# Mutating a minibinder against a Neisseriaceae helix-turn-helix protein

Target, a helix-turn-helix domain-containing protein from Neisseriaceae (possibly one domain of it): MQLNDKVRALRKFHDFSQEEMAAKLGMSTYGYAKIERGIRRLDIPKLNEIAAIFEMDLVELLNFDVEKTMNLIHENKQSIIYHYQINKDSSQNTYIGASELEHEIEKLQLTIAHLNEKLTEKEQQIQQITAQKDREIALLQDLVHTLKQR

Starting binder, 70 residues: SRRRRRRRRRLFAAMRRFFRAEKKVEKAFASGDQKAIAEAVKEFEEAADEFMQAMKEFFEAEDEEDEEEQ

Computed backbone of the complex, before any changes:
Amino acid sequence: MQLNDKVRALRKFHDFSQEEMAAKLGMSTYGYAKIERGIRRLDIPKLNEIAAIFEMDLVELLNFDVEKTMNLIHENKQSIIYHYQINKDSSQNTYIGASELEHEIEKLQLTIAHLNEKLTEKEQQIQQITAQKDREIALLQDLVHTLKQR
Amino acid sequence: SRRRRRRRRRLFAAMRRFFRAEKKVEKAFASGDQKAIAEAVKEFEEAADEFMQAMKEFFEAEDEEDEEEQ
């Protein structure tokens, strides 16, 4: 999965428009669109800004790979079906996975758990921002009320 | 977009189902109950297929918002 594809996938996952991403990065929407198309190269400082917008460090951003995750899920499925067929025929109840496949499954589980944790954190942040904005609105309403009584 | 948020909800549901089904497979194999194993493996296969499909639809979909932004 190429870097521009990772950025596009993460933007969609966070439900950001290209315009919102461009504004967050201090660039034009057209200039941002070139990043997602793979036309504009990214330097490390810009990559760190993008990672920060997605609430990730650079290493987490670079390790995000949808295609690898889908392939690992498929392999995990095939391995479990195979072990079921063996156990059914031999009357053995042993789940046997290849050591290397088990490591890749752990990486997949960690990646998915990380994404789920980040979404939960984002939901909490939305609640916090909403509460802050509600308090700000209430303060401004009180100020307007006070000014009208003078 | 509304379509993207709906696809995201589907993806999350499929992910939770996948992890629940994986744990059920582990427990079923450990129990030695062939009926429990058969049921857990079937549920896991369905959950894995749904998770892969939900990922494909979410990350490969062309959304109206992306077209408008280009």

The site is a long, mostly helical surface. The binder's first helix lies against target Phe13, Gln109 and Ile112, with its arginines near target Asp15. Its second helix follows the target from Val66 through Met70, Ile73, Lys77 and Ile80 to Tyr84. Every structure and outcome here comes from modelling, and none has been checked in the lab.

Mutations are always in the binder. Each design is built on the current lead, initially the starting sequence, and compared with it.

## 1. Phe51Ile

Phe51, in the second helix, packs against target Ile73. Phe51Ile is predicted to preserve affinity, so the lead stays. Isoleucine reaches the same partner, which suggests that this contact does not need an aromatic ring.

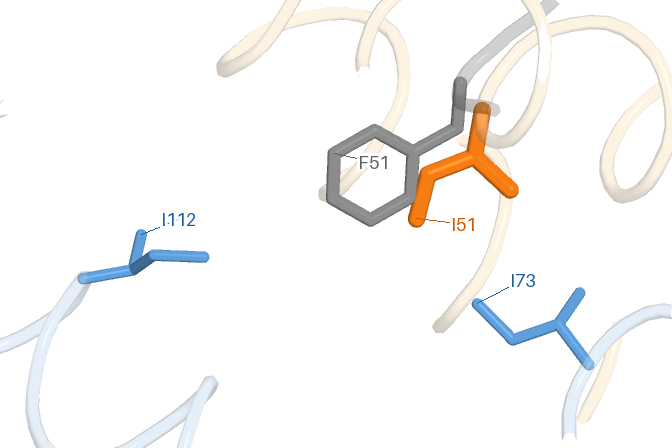
Phe51Ile near target Ile73 and Ile112, with the old side chain gray, the new one orange and target residues blue. Throughout, dashed lines are the polar contacts of just the one model drawn; a bond that most other predictions lack is treated as absent in the text.

## 2. Phe51Leu + Glu60Phe

Phe51 still rests on target Ile73, while Glu60, at the end of the second helix, has no stable contact. The pair outperforms the current lead in the model and is carried forward.

Leu51 keeps the Ile73 contact, and Phe60 settles against target Met1, Val66, Glu67 and Met70. Covering this largely greasy patch with a ring is a plausible source of the gain, although neither mutation is tried alone.

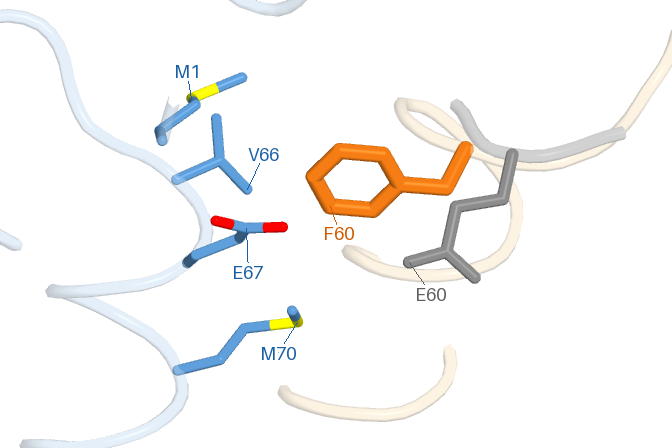
Glu60Phe beside target Met1, Val66, Glu67 and Met70.

## 3. Phe58Trp

Phe58, late in the second helix, leans on target Phe13. With Phe58Trp in place, the binder is expected to underperform the current lead, and the mutation is dropped.

Tryptophan touches target Lys12 as well as Phe13, but the binder shifts and its Asp66 loses salt bridges to target Arg11 and Lys12. The larger ring probably cannot fit without displacing its surroundings.

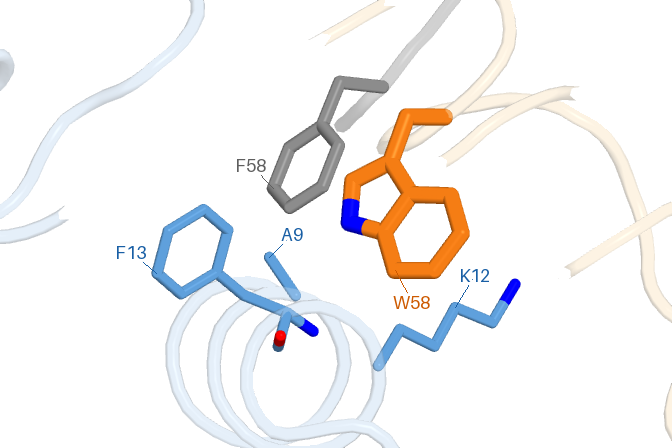
Phe58Trp beside target Ala9, Lys12 and Phe13.

## 4. Glu45Lys + Lys56Met + Phe60Val

Along the second helix, Glu45 packs on target Lys77 and Ile81, Lys56 grazes target Met70, and Phe60 covers the patch around target Val66. This combination is predicted to reduce affinity sharply and is discarded.

The model finds no reliable binding arrangement, so there are no new contacts to read. Lys45 could repel target Lys77, and valine may be too short to replace the ring at 60, but the causes cannot be separated.

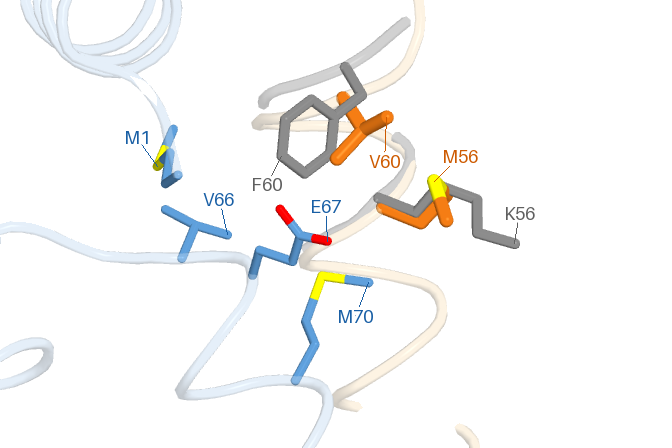
Phe60Val and Lys56Met with target Met1, Val66, Glu67 and Met70.

## 5. Glu62Tyr

Glu62, in the loop after the second helix, forms a salt bridge with target Arg8. The computed result for Glu62Tyr matches the current lead, which stays. Tyrosine finds no lasting partner, so the lost bridge seems to be worth little, as is common for exposed ion pairs.

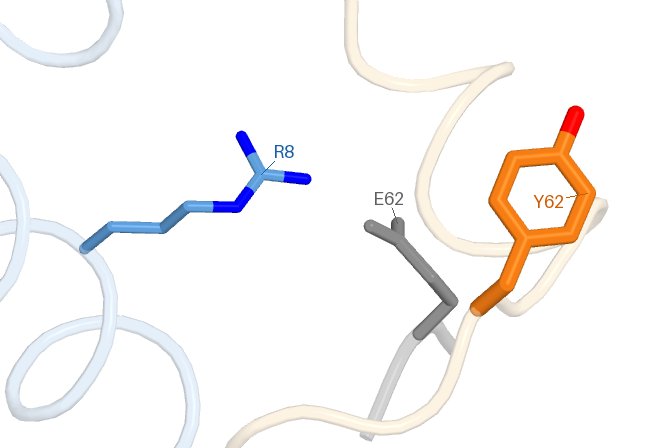
Glu62Tyr near target Arg8.

## 6. Glu26Asp + Asp63Pro + Gln70Asp

Glu26, in the first helix, packs on target Tyr95. Asp63 brushes target Lys12 from the short third helix, and terminal Gln70 has no regular partner. With all three mutated, the binder is expected to match the current lead, and none is kept.

Asp26 only skims target Tyr95 and Gly97, while Pro63 and Asp70 hold no contacts. Binder Asp66 loses its bridges to target Arg8 and Arg11, hinting that the acidic tail contributes little.

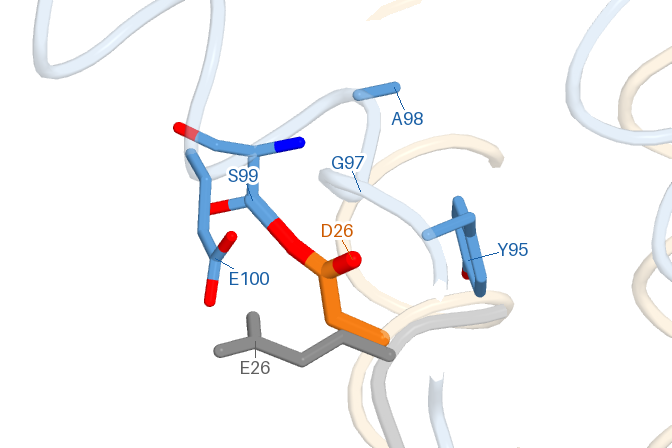
Glu26Asp near target Tyr95, Gly97 and Glu100.

## 7. Phe18Met

Phe18, midway along the first helix, packs on target Ile105. Phe18Met is predicted to leave affinity about the same and is not adopted. Methionine makes no consistent target contact, so the ring appears dispensable in this background.

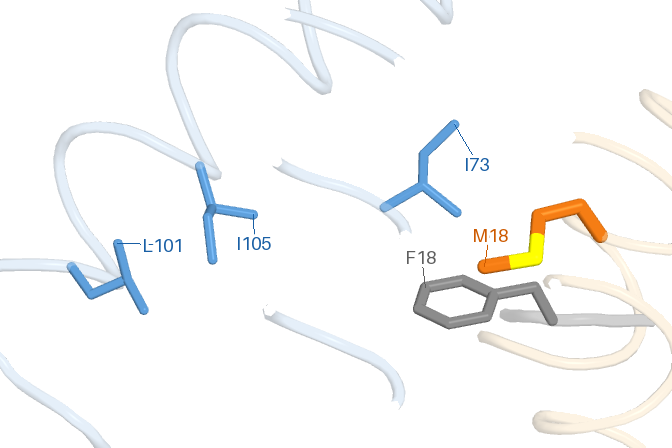
Phe18Met near target Ile73, Leu101 and Ile105.

## 8. Phe58Val

Phe58 sits against target Phe13, as before. In the prediction, Phe58Val outperforms the current lead and replaces it.

Valine still touches Phe13. Binder Arg8 now packs there too, Met55 reaches target Val66, and Phe59 reaches target Ile112, although binder Met15 loses that partner. Taken with the tryptophan result, this suggests a tight spot where a small hydrophobic residue lets its neighbors settle better.

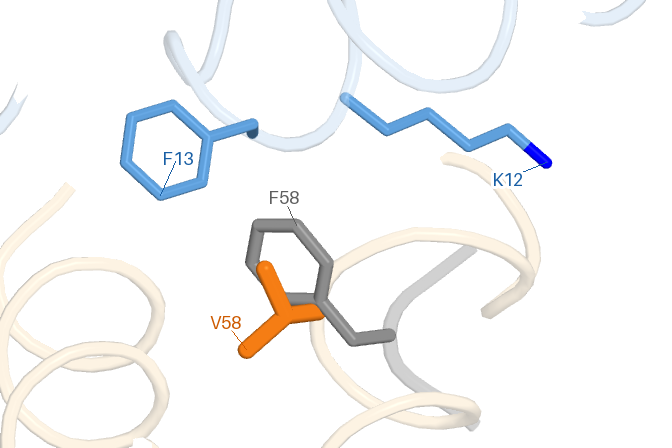
Phe58Val beside target Lys12 and Phe13.

## 9. Ser1Arg + Glu22Lys + Glu62Tyr

Ser1 lightly touches target Asp15, and Glu62 does the same with target Lys12. Glu22, in the first helix, sits near the like charge of target Glu102. With these mutations in place, the binder is modelled as level with the current lead, which is retained.

Arg1 forms salt bridges with target Asp15 and Glu20. Lys22 hydrogen-bonds to target Asn76 and Tyr95 and packs on Glu102, while Tyr62 remains marginal. The contacts look favorable and do not explain the flat result, though binder Glu26 now lies near target Glu102.

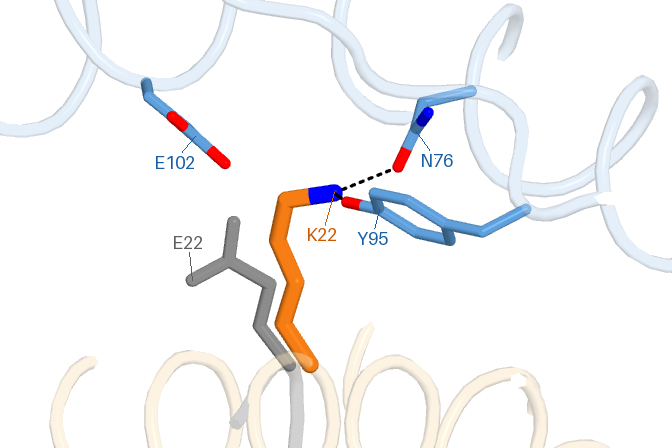
Glu22Lys among target Asn76, Tyr95 and Glu102.

## 10. Arg5Ser + Val41Ala + Phe60Tyr

Arg5 pairs with target Glu123. In the second helix, Val41 packs on target Ile80, Ile81 and Tyr84, and Phe60 on target Met1, Val66 and Met70. The set is predicted to weaken binding and is rejected.

Ser5 loses the salt bridge, Ala41 retains only Tyr84, and Tyr60 keeps the partners phenylalanine had. The two shortened side chains are natural suspects, but a cost from the new hydroxyl cannot be excluded.

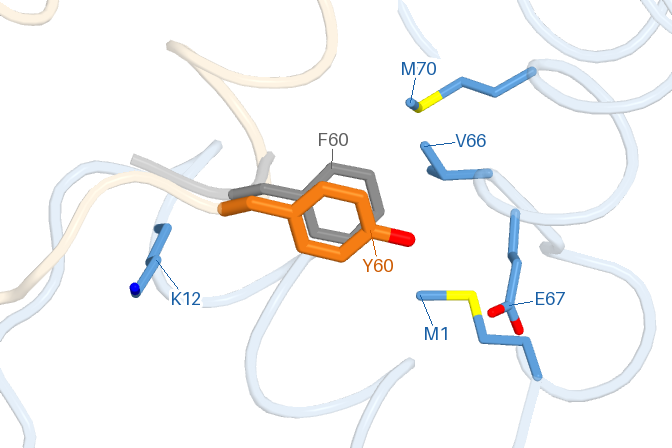
Phe60Tyr with target Met1, Val66, Glu67 and Met70.

## 11. Leu51Met + Phe59Asn + Phe60Trp

Leu51 touches target Ile73. Phe59 nestles among target Ala9, Phe13, Phe64, Val66 and Ile112, with Phe60 on its patch next door. The modelled variant falls far below the current lead and goes no further.

No dependable placement of the binder emerges. Putting polar asparagine into the hydrophobic pocket at 59 is a likely problem, though tryptophan's bulk or the methionine may contribute.

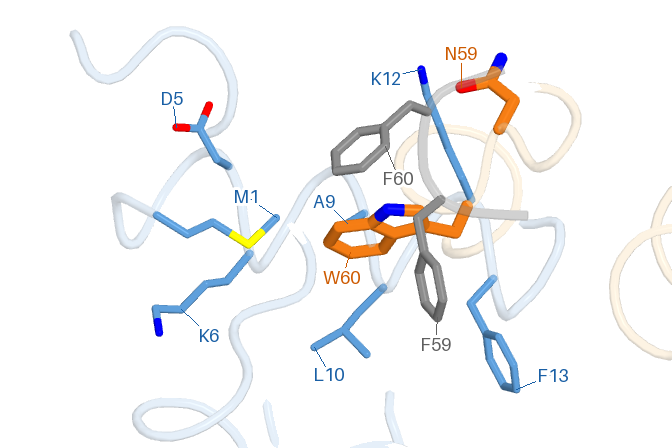
Phe60Trp and Phe59Asn, overlaid on the earlier design's pose, with target Met1, Ala9, Lys12 and Phe13.

## 12. Glu57Leu

Glu57 lies in the second helix without a steady target partner. With Glu57Leu in place, predicted binding matches the current lead, so glutamate stays. Leucine finds no partner either, and presumably a greasy side chain adds little with no target surface to cover.

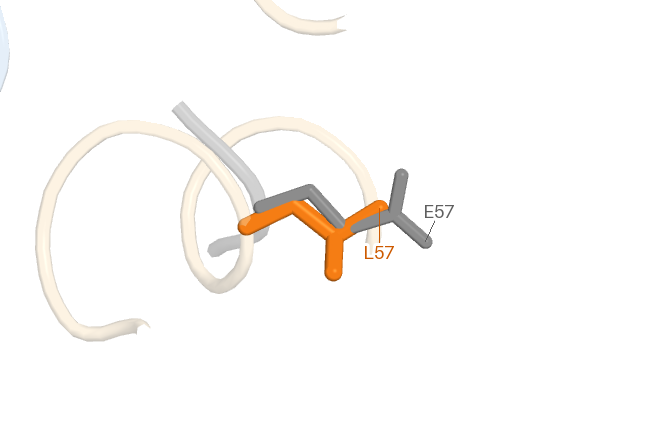
Glu57Leu, with no target residue close enough to draw.

## 13. Glu22Asn + Glu26Lys + Met52Leu

Glu22 faces the negative charge of target Glu102, and Glu26, one turn along, has no stable contact. Met52 packs on target Ile73 and His74. Together these mutations are predicted to enhance affinity, and all three enter the lead.

Asn22 hydrogen-bonds to Glu102, while Lys26 forms a salt bridge with it and packs on target Tyr95. Leu52 keeps methionine's partners and adds target Met70. Design 9 changed the acid at 22 but left Glu26, so complementing Glu102 from both positions may be what helps. The leucine's packing could equally contribute.

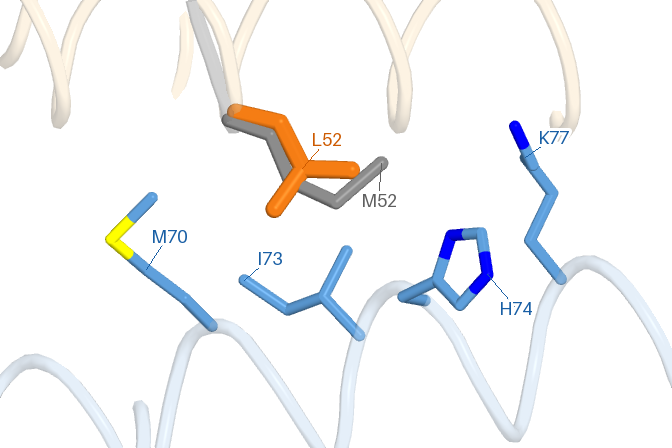
Met52Leu with target Met70, Ile73, His74 and Lys77.

## 14. Phe12Leu + Phe18Tyr + Ala61Thr

In the first helix, Phe12 packs on target Ile112, Ala113 and Asn116, and Phe18 on target Leu101 and Ile105. Loop residue Ala61 makes a backbone hydrogen bond to target Lys12. The trio underperforms the current lead in the calculation and is set aside.

Leu12 keeps the same partners. Tyr18 holds Ile105 and hydrogen-bonds to target Asn76 but loses Leu101, while Thr61 only grazes Lys12. Elsewhere, binder Arg4 loses its bridge to target Asp15 and Val41 slips off target Ile80. Any of the three mutations could be responsible.

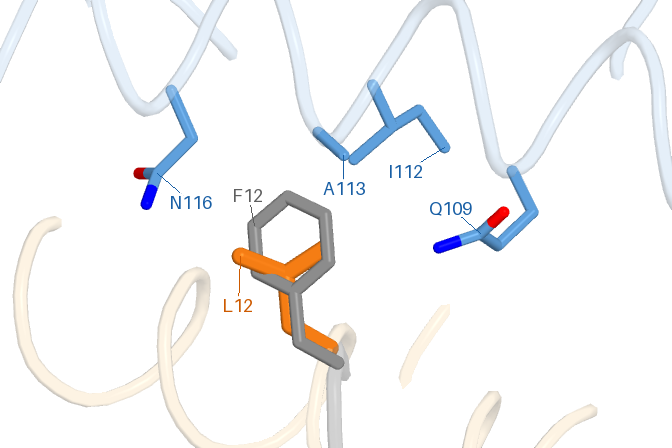
Phe12Leu beside target Gln109, Ile112, Ala113 and Asn116.

## 15. Ala61Thr

Ala61 binds target Lys12 through its backbone. With Ala61Thr alone, the binder is expected to perform like the current lead, which remains. The hydrogen bond survives, as makes sense for an interaction that does not use the side chain.

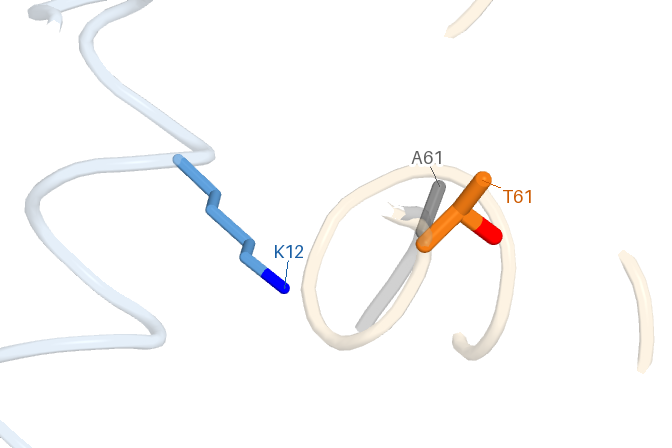
Ala61Thr beside target Lys12.

## 16. Phe12Leu + Phe18Tyr

Phe12 again starts on target Ile112, Ala113 and Asn116, and Phe18 on target Leu101 and Ile105. The pair is predicted to lower affinity and is not kept, so the decline in design 14 does not require Thr61.

Leu12 retains its partners but may cover them less fully, and Tyr18 touches only Ile105. Since methionine was tolerated at 18 in an earlier lead, the cost could lie in the smaller residue at 12 or in a hydroxyl near hydrophobic surface. Neither is isolated.

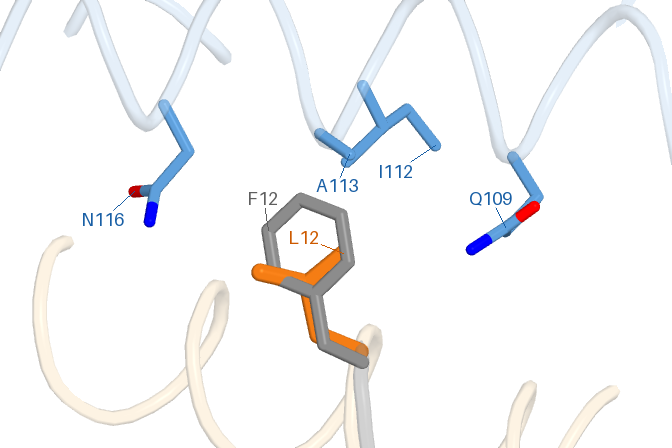
Phe12Leu against target Gln109, Ile112, Ala113 and Asn116.

## 17. Phe44Ala + Glu45Val + Glu62Ser

In the second helix, Phe44 packs on target Asn76, Lys77 and Ile80, and Glu45 on target Ile81. Glu62 just reaches target Lys12. The computed standing of this set equals that of the current lead, so nothing changes.

Ala44 keeps only a light touch on Ile80, Val45 packs on Lys77 and Ile81, and Ser62 stays peripheral. Either the ring at 44 matters less than its contacts suggest, or valine makes up for it.

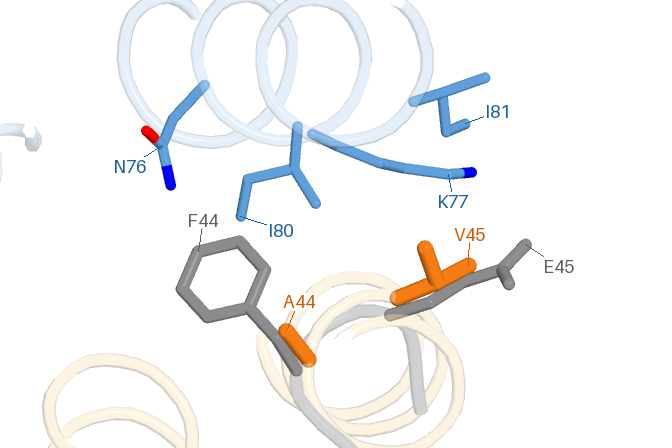
Glu45Val and Phe44Ala with target Asn76, Lys77, Ile80 and Ile81.

## 18. Lys24Arg

Lys24, in the first helix, makes no persistent target contact. With Lys24Arg in place, the binder is predicted to match the current lead, and lysine stays. Arginine keeps the charge and also finds no partner, so little change is unsurprising.

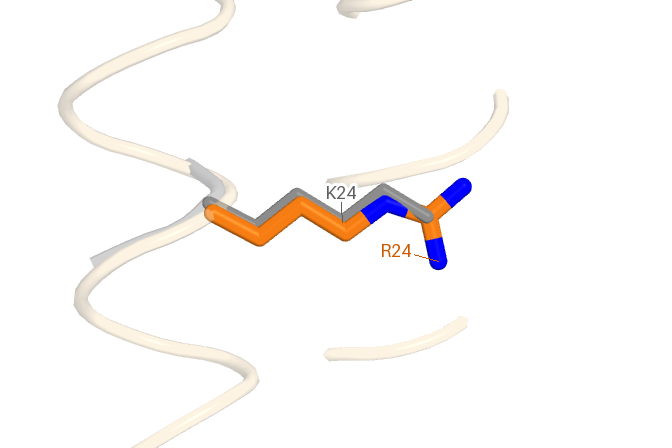
Lys24Arg, with no target residue near enough to show.

## The final binder

The best overall is design 13, carrying Glu22Asn + Glu26Lys + Phe51Leu + Met52Leu + Phe58Val + Glu60Phe. It is predicted to bind far better than the start, with a confidently modelled interface.

Final sequence: SRRRRRRRRRLFAAMRRFFRANKKVKKAFASGDQKAIAEAVKEFEEAADELLQAMKEVFFAEDEEDEEEQ

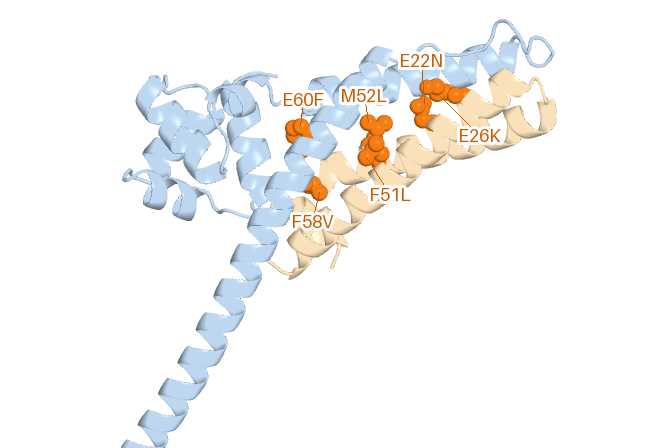
The final complex, with the target pale blue, the binder pale orange and side chains that differ from the start as orange spheres.

## What this target wants

The predictions favor hydrophobic packing from both long helices. At the end of the second, keep Phe59 in the pocket around target Phe13 and Phe64, and Phe60 over target Val66 and Met70. Position 58 does best with small valine, the only gain traced to a single mutation. Leucines at 51 and 52 suit target Ile73, and Val41 covers target Ile80 and Tyr84.

On the first helix, the models favor keeping Phe12 and Phe18, which join Met15 and Phe19 along the target stretch from Leu101 to Asn116. Polar residues complement the target's acids: Asn22 and Lys26 at Glu102, Arg4 at Asp15, and Arg5 and Arg8 at Glu123.

The predictions argue against extra bulk at 58. With less certainty, because the mutations came in groups, they disfavor a polar residue at 59, a small one at 60, trimming Arg5 and Val41, and acids facing target Glu102 or a lysine facing target Lys77. The changes tried at binder positions 24, 57 and 61 to 63, and at the C-terminus, offer no predicted gain.